Designing a minibinder against a Rhodomicrobium DUF2147 protein

A methionine on an exposed strand, just past a loop of leucine and glycines, marks this site on the DUF2147 domain-containing protein from Rhodomicrobium. A 65-residue minibinder surrounds it and is edited round by round. All structures and changes in binding described here are computational predictions, not experimental observations.

Target sequence: MIKGRRIRAIAGACALAVALPLSAWGAAEDAIGNWRDADSGGIVSVYSCGGGICVKVVKPGKGREKDDANPNPQLKGRSMAGVVLMNGATKAGADKWKGKLYNSEDGETYTGYLTSSGKDELKLEGCVLGGMICKSRTWKRVQ

Starting binder sequence: ESLREELKKIFDKYPGYEQYVDKVFDHIEAVLNGEIRDDQVVIDDDDLFDELKELIKRAKARAAQ

Backbone model:
């Protein structure tokens, strides 16, 4: 008489909890770091903030040291060093972030996108008409 | 003066961008009519972009009355 043995089913319920993806680094997170605009020489820092990313001026570009076009009289003329250009941009794709983008050149806020292209190139877009008509520039990573 | 006429006057100053006139017009018209589009038009000329930005502001102001 062969002994009957219980067949133990594989515990099948644990997979979803393991997929909680803290600290996952994808192509979008390649945006984090310091970046230089070759045209102006300006440097910005892209960093994690409040579940999204922020962008701050580290070194203002040529001719852009002051916030002279700002529509708020209390901010007009401030130094651009340390100014936050994007505050709390959200992931909008595997390699892309979206948020409001302040442009000190005209004092206006645009729909902004940051798109990673490999580890050393970052595309910034500033868009009007709800993100449909855009101007772009490419930043290079700096140490 | 119609939106299309204003756009043509702007684009006539910027050789090499004439292929985008219709698409820019369609995007502006779609947004003014409450329609959503996902395709982007990228304008690499700073002066053209600024003129389009100002035209879009005027068009929105007219629509808001």
């Amino acid at each position: 008489m062969i002994k009957g043995r219980r067949i133990r089913a594989i515990a099948g319920a644990c997979a979803l909890a393991v997929a909680l993806p803290l600290s996952a680094w994808g192509a979008a997170e390649d945006a984090i770091g310091n970046w230089r605009d070759a045209d102006s020489g300006g440097i910005v820092s892209v960093y994690s903030c409040g579940g999204g990313i922020c962008v701050k001026v580290v070194k203002p570009g040529k001719g852009r040291e002051k916030d002279d076009a700002n529509p708020n009289p209390q901010l007009k003329g401030r130094s651009m060093a340390g100014v936050v250009l994007m505050n709390g941009a959200t992931k909008a794709g595997a390699d892309k972030w979206k948020g409001k983008l302040y442009n000190s050149e005209d004092g206006e806020t645009y729909t902004g996108y940051l798109t990673s292209s490999g580890k050393d190139e970052l595309k910034l877009e500033g868009c009007v008409l709800g993100g449909m008509i855009c101007k772009s520039r490419t930043w290079k990573r700096v140490q | 003066e119609s939106l299309r006429e204003e756009l043509k006057k702007i684009f006539d100053k910027y050789p090499g961008y004439e292929q985008y006139v219709d698409k820019v017009f369609d995007h502006i018209e779609a947004v003014l009519n409450g329609e959503i589009r996902d395709d982007q038009v990228v304008i690499d000329d700073d002066d053209l972009f600024d003129e389009l930005k100002e035209l879009i502001k005027r068009a929105k102001a007219r629509a808001a009355q």

The methionine is the target's Met132. The binder's short strand pairs with the backbone of Met132 and Cys134, its second helix covers Leu129, Met132 and Ile133, and its third helix reaches Tyr110 and the acidic Asp106 and Glu108. In the text, residues numbered above 65 belong to the target and the others to the binder. Each round starts from the baseline, the best design so far, and edits carry forward only when they produce a new baseline.

Round 1 tries Lys53→Ile in the third helix. The lysine forms salt bridges with Asp106 and Glu108, hydrogen-bonds to Tyr110 and lies against Val128. The variant scores below the baseline. Isoleucine still touches Tyr110 and Val128, so the missing polar interactions are the likely cost.

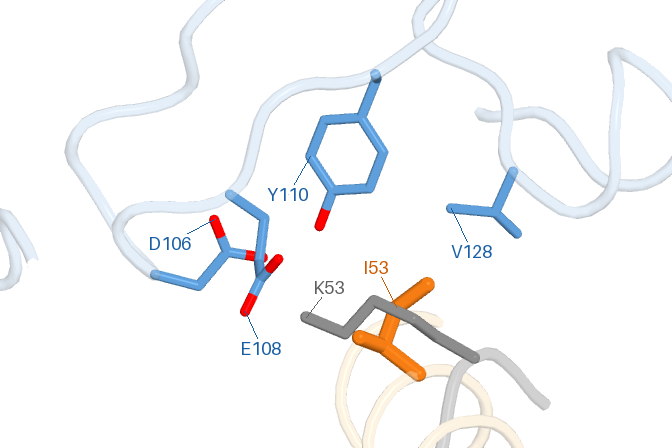
Lys53→Ile beside target Asp106, Glu108, Tyr110 and Val128, with the old side chain gray, the new one orange and target residues blue. Dashes in these pictures mark polar contacts in a single prediction; the text goes by what most predictions agree on, which may be fewer bonds.

Round 2 makes Val24→Tyr in the second helix, where valine rests on Ile133. The modelled interaction gets much weaker. Tyrosine only grazes Ile133, suggesting that its ring cannot settle into the space valine fills.

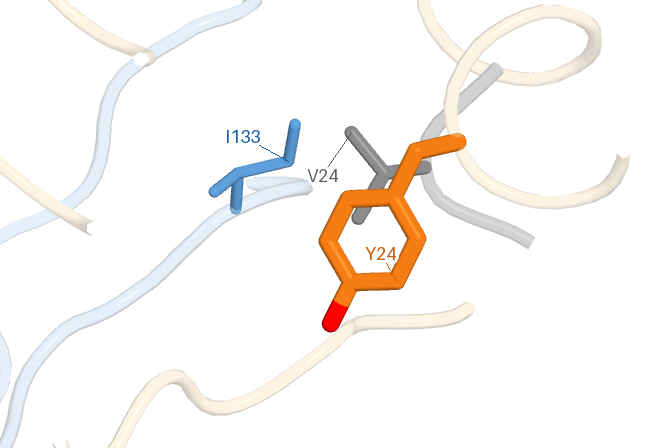
Val24→Tyr beside target Ile133.

Round 3 combines Asp44→Leu, at a loop residue that brushes Ser136, with Lys53→Ile, at the lysine facing the acidic pair. The combination is predicted to be severely damaging. No reliable bound arrangement emerges, so there are no new contacts to interpret. Ile53 alone costs less, which suggests that Leu44 adds to the harm.

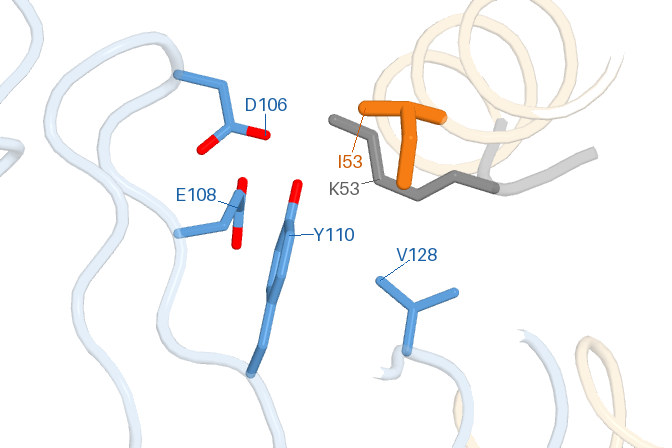
Lys53→Ile, one of the paired edits, with target Asp106, Glu108, Tyr110 and Val128.

Round 4 pairs Arg37→Leu with Val41→Trp. The loop arginine leans on Met132, while the strand valine makes backbone hydrogen bonds with Met132 and Cys134. Together the edits are expected to reduce affinity. Trp41 keeps the strand pairing, but Leu37 finds no stable contact, and the binder's Gln40 loses its hydrogen bond to Gly131. Either edit could contribute.

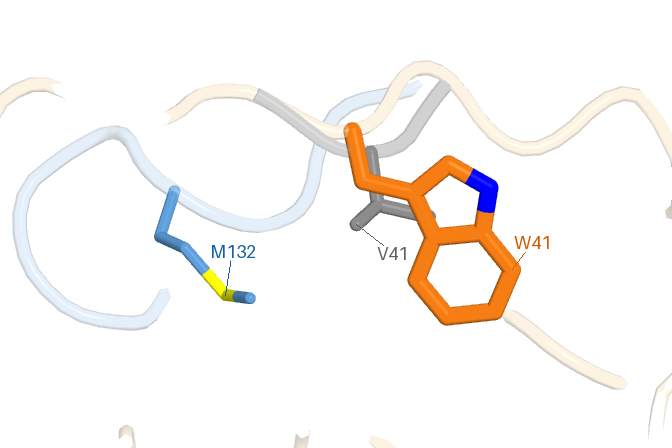
Val41→Trp, one of the paired edits, beside target Met132.

In round 5, Ile28→Val shortens a second-helix side chain that touches Leu129. This is predicted to impair binding. Valine still reaches Leu129, so the contacts offer no clear explanation, though the smaller side chain may fit less snugly.

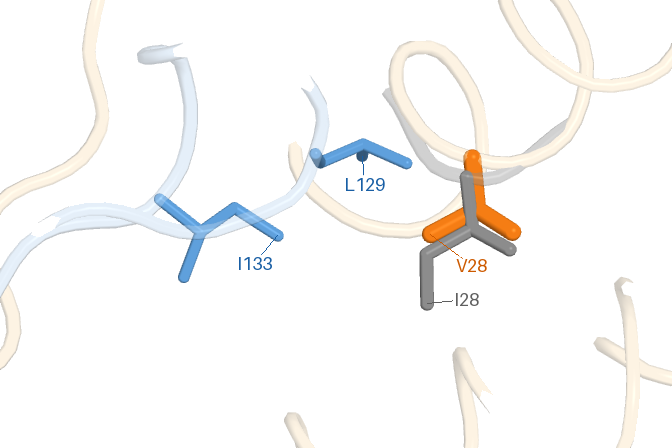
Ile28→Val near target Leu129 and Ile133.

Round 6 tests Gln40→Arg in the loop before the strand. Glutamine hydrogen-bonds to the Gly131 backbone and sits against Cys134. The modelled interaction weakens. Arginine gains a salt bridge with Glu125 and touches Met132, but gives up glutamine's contacts and approaches the positive Lys96. These costs appear to outweigh the new ion pair.

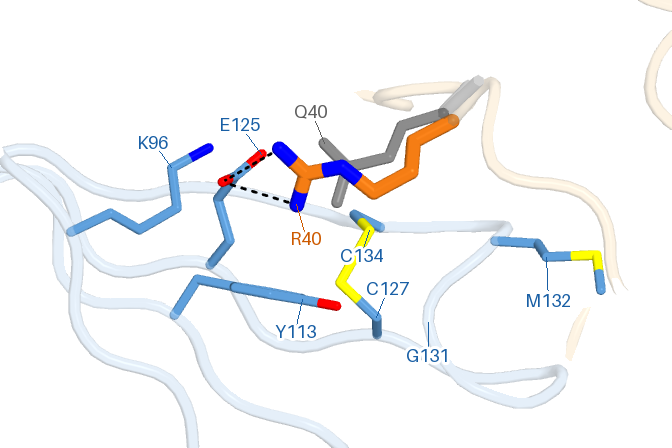
Gln40→Arg among target Lys96, Glu125, Gly131, Met132 and Cys134.

Round 7 brings Val24→Leu, at the contact with Ile133, and Asp44→Ser, at the light contact with Ser136. The design scores below the baseline. The binder shifts: Leu24 moves onto Met132, Val31 and Arg37 leave it, and Ser44 only skims Glu125, Cys134 and Ser136. Extra bulk at position 24 would fit round 2 as a cause, but the edits are not separated.

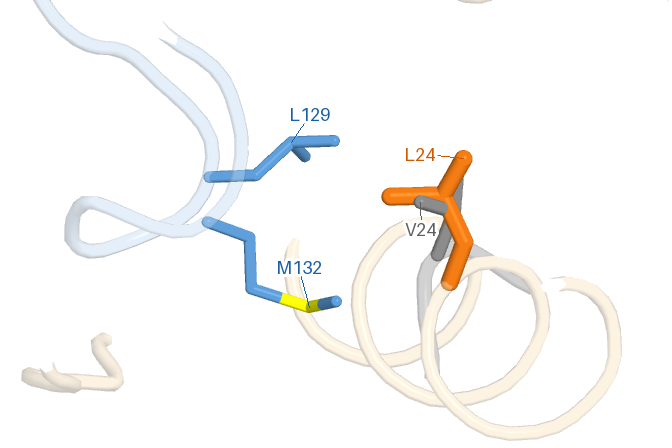
Val24→Leu near target Leu129 and Met132, with the old binder overlaid on the new pose.

Round 8 takes Val41→Trp alone, at the residue paired with Met132 and Cys134. The edit is predicted to be damaging. The backbone bonds survive, yet Val31 parts from Met132, Gln40 loses its bond to Gly131, and Asp46 loses its salt bridge with Lys135. The large indole probably disturbs how the surrounding residues sit.

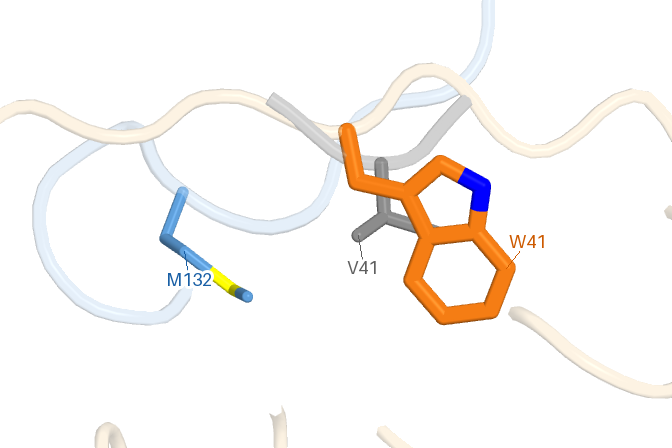
Val41→Trp beside target Met132.

Round 9 makes Phe49→Met in the third helix, where the ring nestles among Tyr110, Val128, Ile133, Cys134 and Lys135. Affinity is expected to fall sharply. The binder can no longer be placed with confidence, which suggests that a flexible chain cannot replace the broad, rigid ring here.

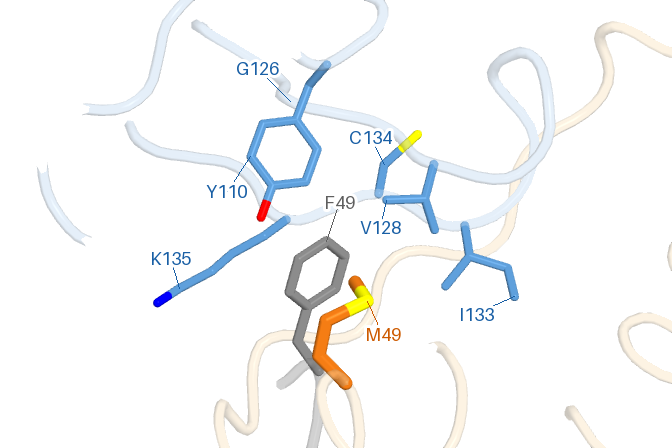
Phe49→Met among target Tyr110, Val128, Ile133, Cys134 and Lys135.

Round 10 joins His27→Phe, at a second-helix contact with Met132, to Gln40→Trp, at the contact with Gly131 and Cys134. The pair is predicted to be tolerated, scoring about level with the baseline, which stays in place. Both new rings lie against Met132, and Val41 gains contact with Ile133. Added nonpolar burial may offset the lost glutamine hydrogen bond.

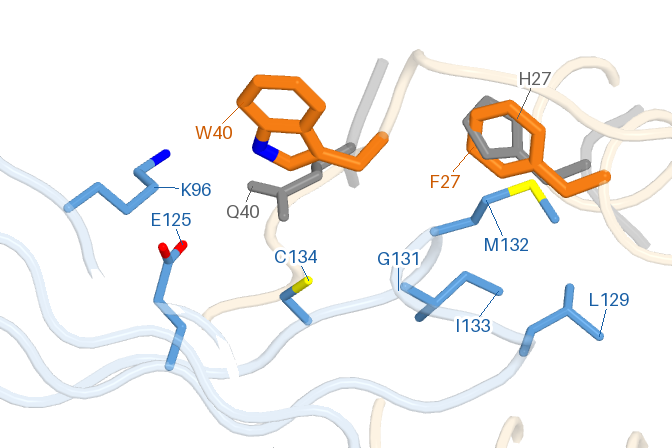
His27→Phe and Gln40→Trp around target Gly131, Met132, Ile133 and Cys134.

Round 11 tries Lys53→Gln, replacing the partner of Asp106, Glu108 and Tyr110 with a neutral polar residue. Predicted binding is impaired. Like isoleucine, glutamine touches Tyr110 and Val128 without the salt bridges or the hydrogen bond. Polarity alone seems insufficient, and lysine's charge and reach probably both matter.

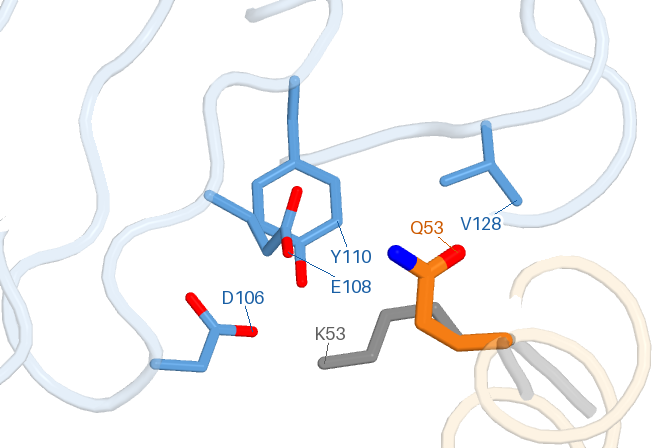
Lys53→Gln with target Asp106, Glu108, Tyr110 and Val128.

In round 12, Val41→Phe alters the strand residue bonded to Met132 and Cys134. It scores below the baseline. The backbone pairing is unchanged and does not explain the loss, although the tryptophan result also suggests that aromatic bulk suits this position poorly.

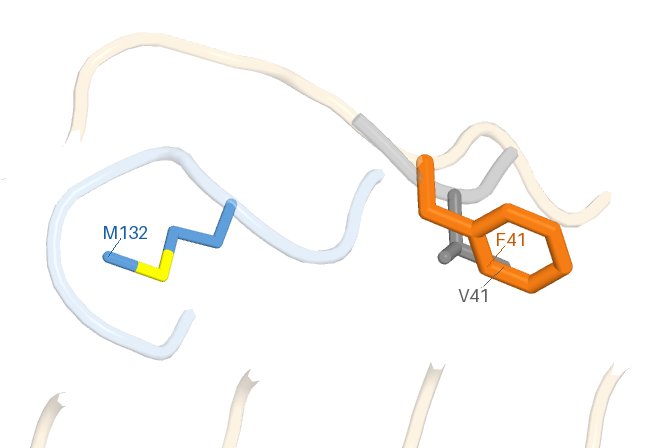
Val41→Phe beside target Met132.

Round 13 makes Lys60→Gln in the third helix, where lysine has only glancing contact with Leu129. The edit is predicted to improve binding, and Gln60 enters the baseline. Glutamine touches Leu129 just as lightly, so the contacts do not account for the gain. Removing a charge beside a nonpolar residue is one possible reason.

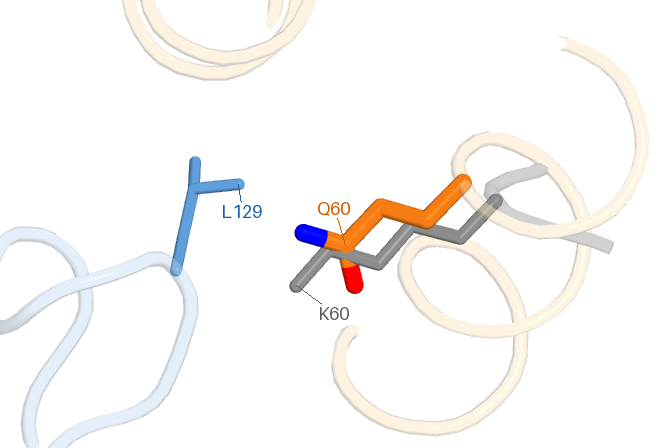
Lys60→Gln near target Leu129.

Round 14 combines Arg37→Leu and Gln40→Met, where arginine touches Met132 and glutamine engages Gly131 and Cys134. The result scores far below the new baseline. Leu37 stays on Met132, while Met40 lies against Tyr113, Glu125 and Cys134 with no bond to Gly131. This round alone cannot divide the blame.

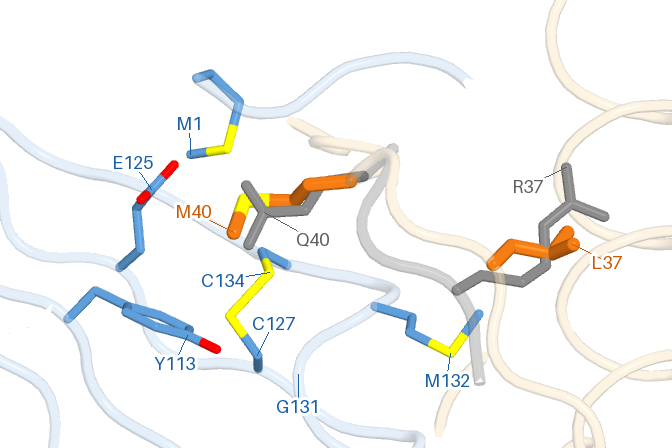
Arg37→Leu and Gln40→Met near target Tyr113, Glu125, Gly131, Met132 and Cys134, with the old binder overlaid on the new pose.

Round 15 isolates Gln40→Met, again replacing the amide bonded to Gly131. The modelled interaction gets much weaker, so this edit suffices for a large loss without Leu37. Methionine again meets Tyr113, Glu125 and Cys134, but that packing apparently cannot make up for the hydrogen bond.

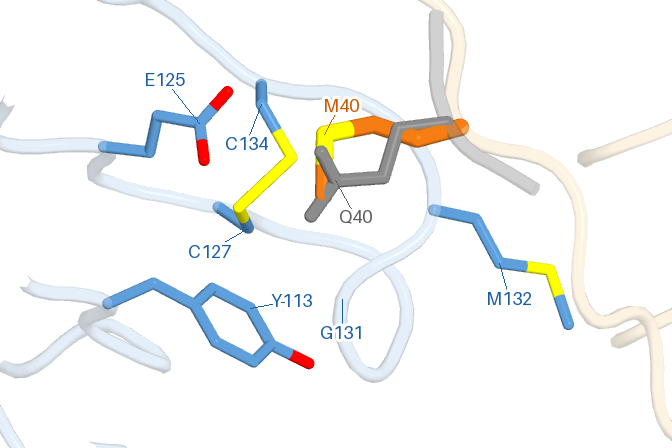
Gln40→Met among target Tyr113, Glu125, Gly131 and Cys134.

Round 16 tests Val41→Ala, trimming the residue paired with Met132 and Cys134. This is expected to reduce affinity greatly. The binder shifts, Ala41 bonds to the Gly131 backbone instead, and Val31 and Arg37 lose their hold on the target. Valine's branched side chain favors strand geometry and may keep the pairing in register.

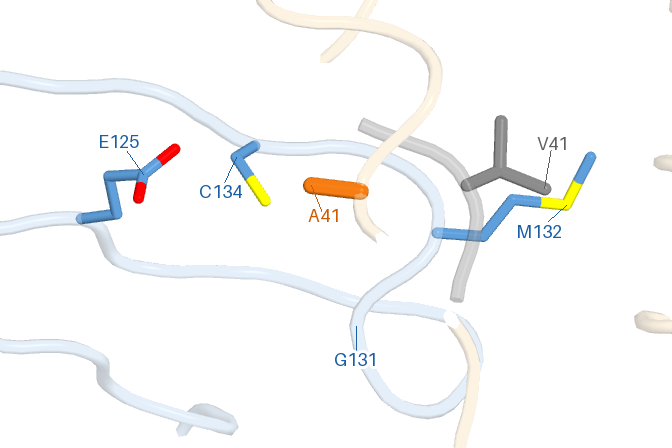
Val41→Ala near target Gly131, Met132 and Cys134, with the old binder overlaid on the new pose.

Round 17 couples Gln40→Met, at the Gly131 hydrogen bond, with Asp44→Asn, at the faint Ser136 contact. The pair is predicted to impair binding, though less than Met40 alone. Methionine packs as before, and Asn44 hydrogen-bonds to the Ser136 backbone. That bond may recover part of the loss, but Asn44 is not tested by itself.

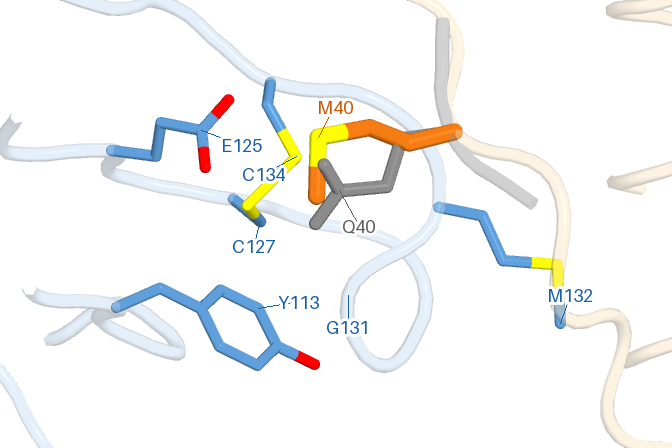
Gln40→Met, one of the paired edits, with target Tyr113, Glu125, Gly131 and Cys134.

Round 18 makes His27→Arg and Val31→Ser in the second helix. Histidine touches Met132, and valine touches both Leu129 and Met132. The modelled interaction gets stronger, and both edits join the baseline. Arg27 spans Met132 and Ile133, Ser31 keeps only Leu129, and the binder's Ile36 now meets Met132. Arginine's long chain may cover the nonpolar surface better while serine leaves room for Ile36, but neither edit can be credited alone.

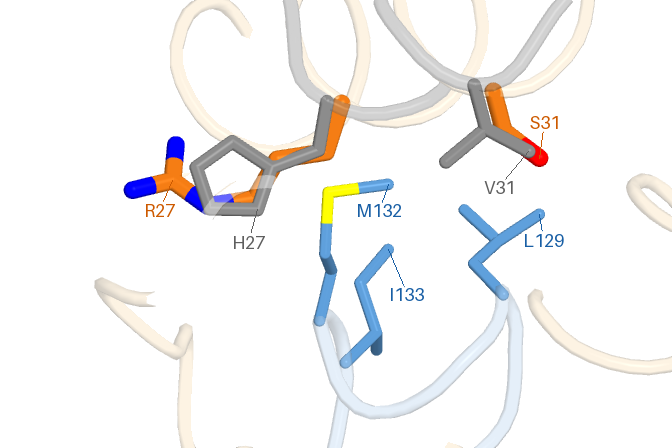
His27→Arg and Val31→Ser beside target Leu129, Met132 and Ile133.

The best design overall carries His27→Arg, Val31→Ser and Lys60→Gln. It scores above the starting binder, and its interface is predicted with confidence.

Final binder sequence: ESLREELKKIFDKYPGYEQYVDKVFDRIEASLNGEIRDDQVVIDDDDLFDELKELIKRAQARAAQ

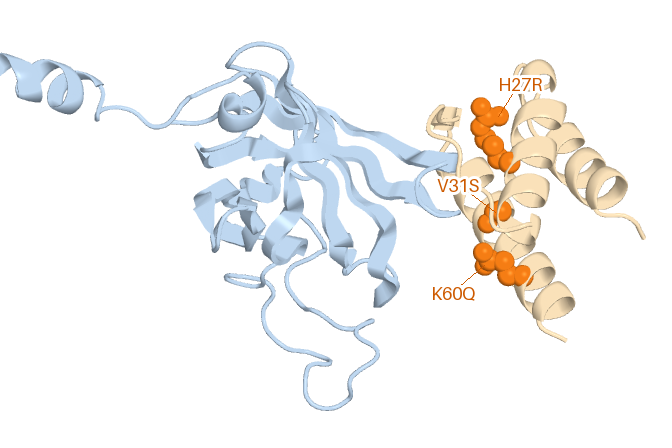
The final complex, with the target pale blue, the binder pale orange and side chains that differ from the start as orange spheres.

For this target, the predictions favor a binder strand whose positions 41 and 43 pair with the backbone at Met132 and Cys134, with valine at 41 in preference to alanine or an aromatic residue. They favor a phenylalanine ring at 49 among Tyr110, Val128 and Ile133, and a positive lysine at 53 facing Asp106 and Glu108. At 40 they prefer glutamine, bonded to Gly131, over methionine or arginine, although tryptophan is tolerated alongside Phe27.

Over the nonpolar patch of Leu129, Met132 and Ile133, the predictions favor compact valine at 24, isoleucine at 28, and Arg27 together with Ser31, with neutral glutamine at 60 on the rim. The changes they disfavor most are a bulky ring at 24, methionine at 40 or 49, alanine at 41, and the pairing of Leu44 with Ile53.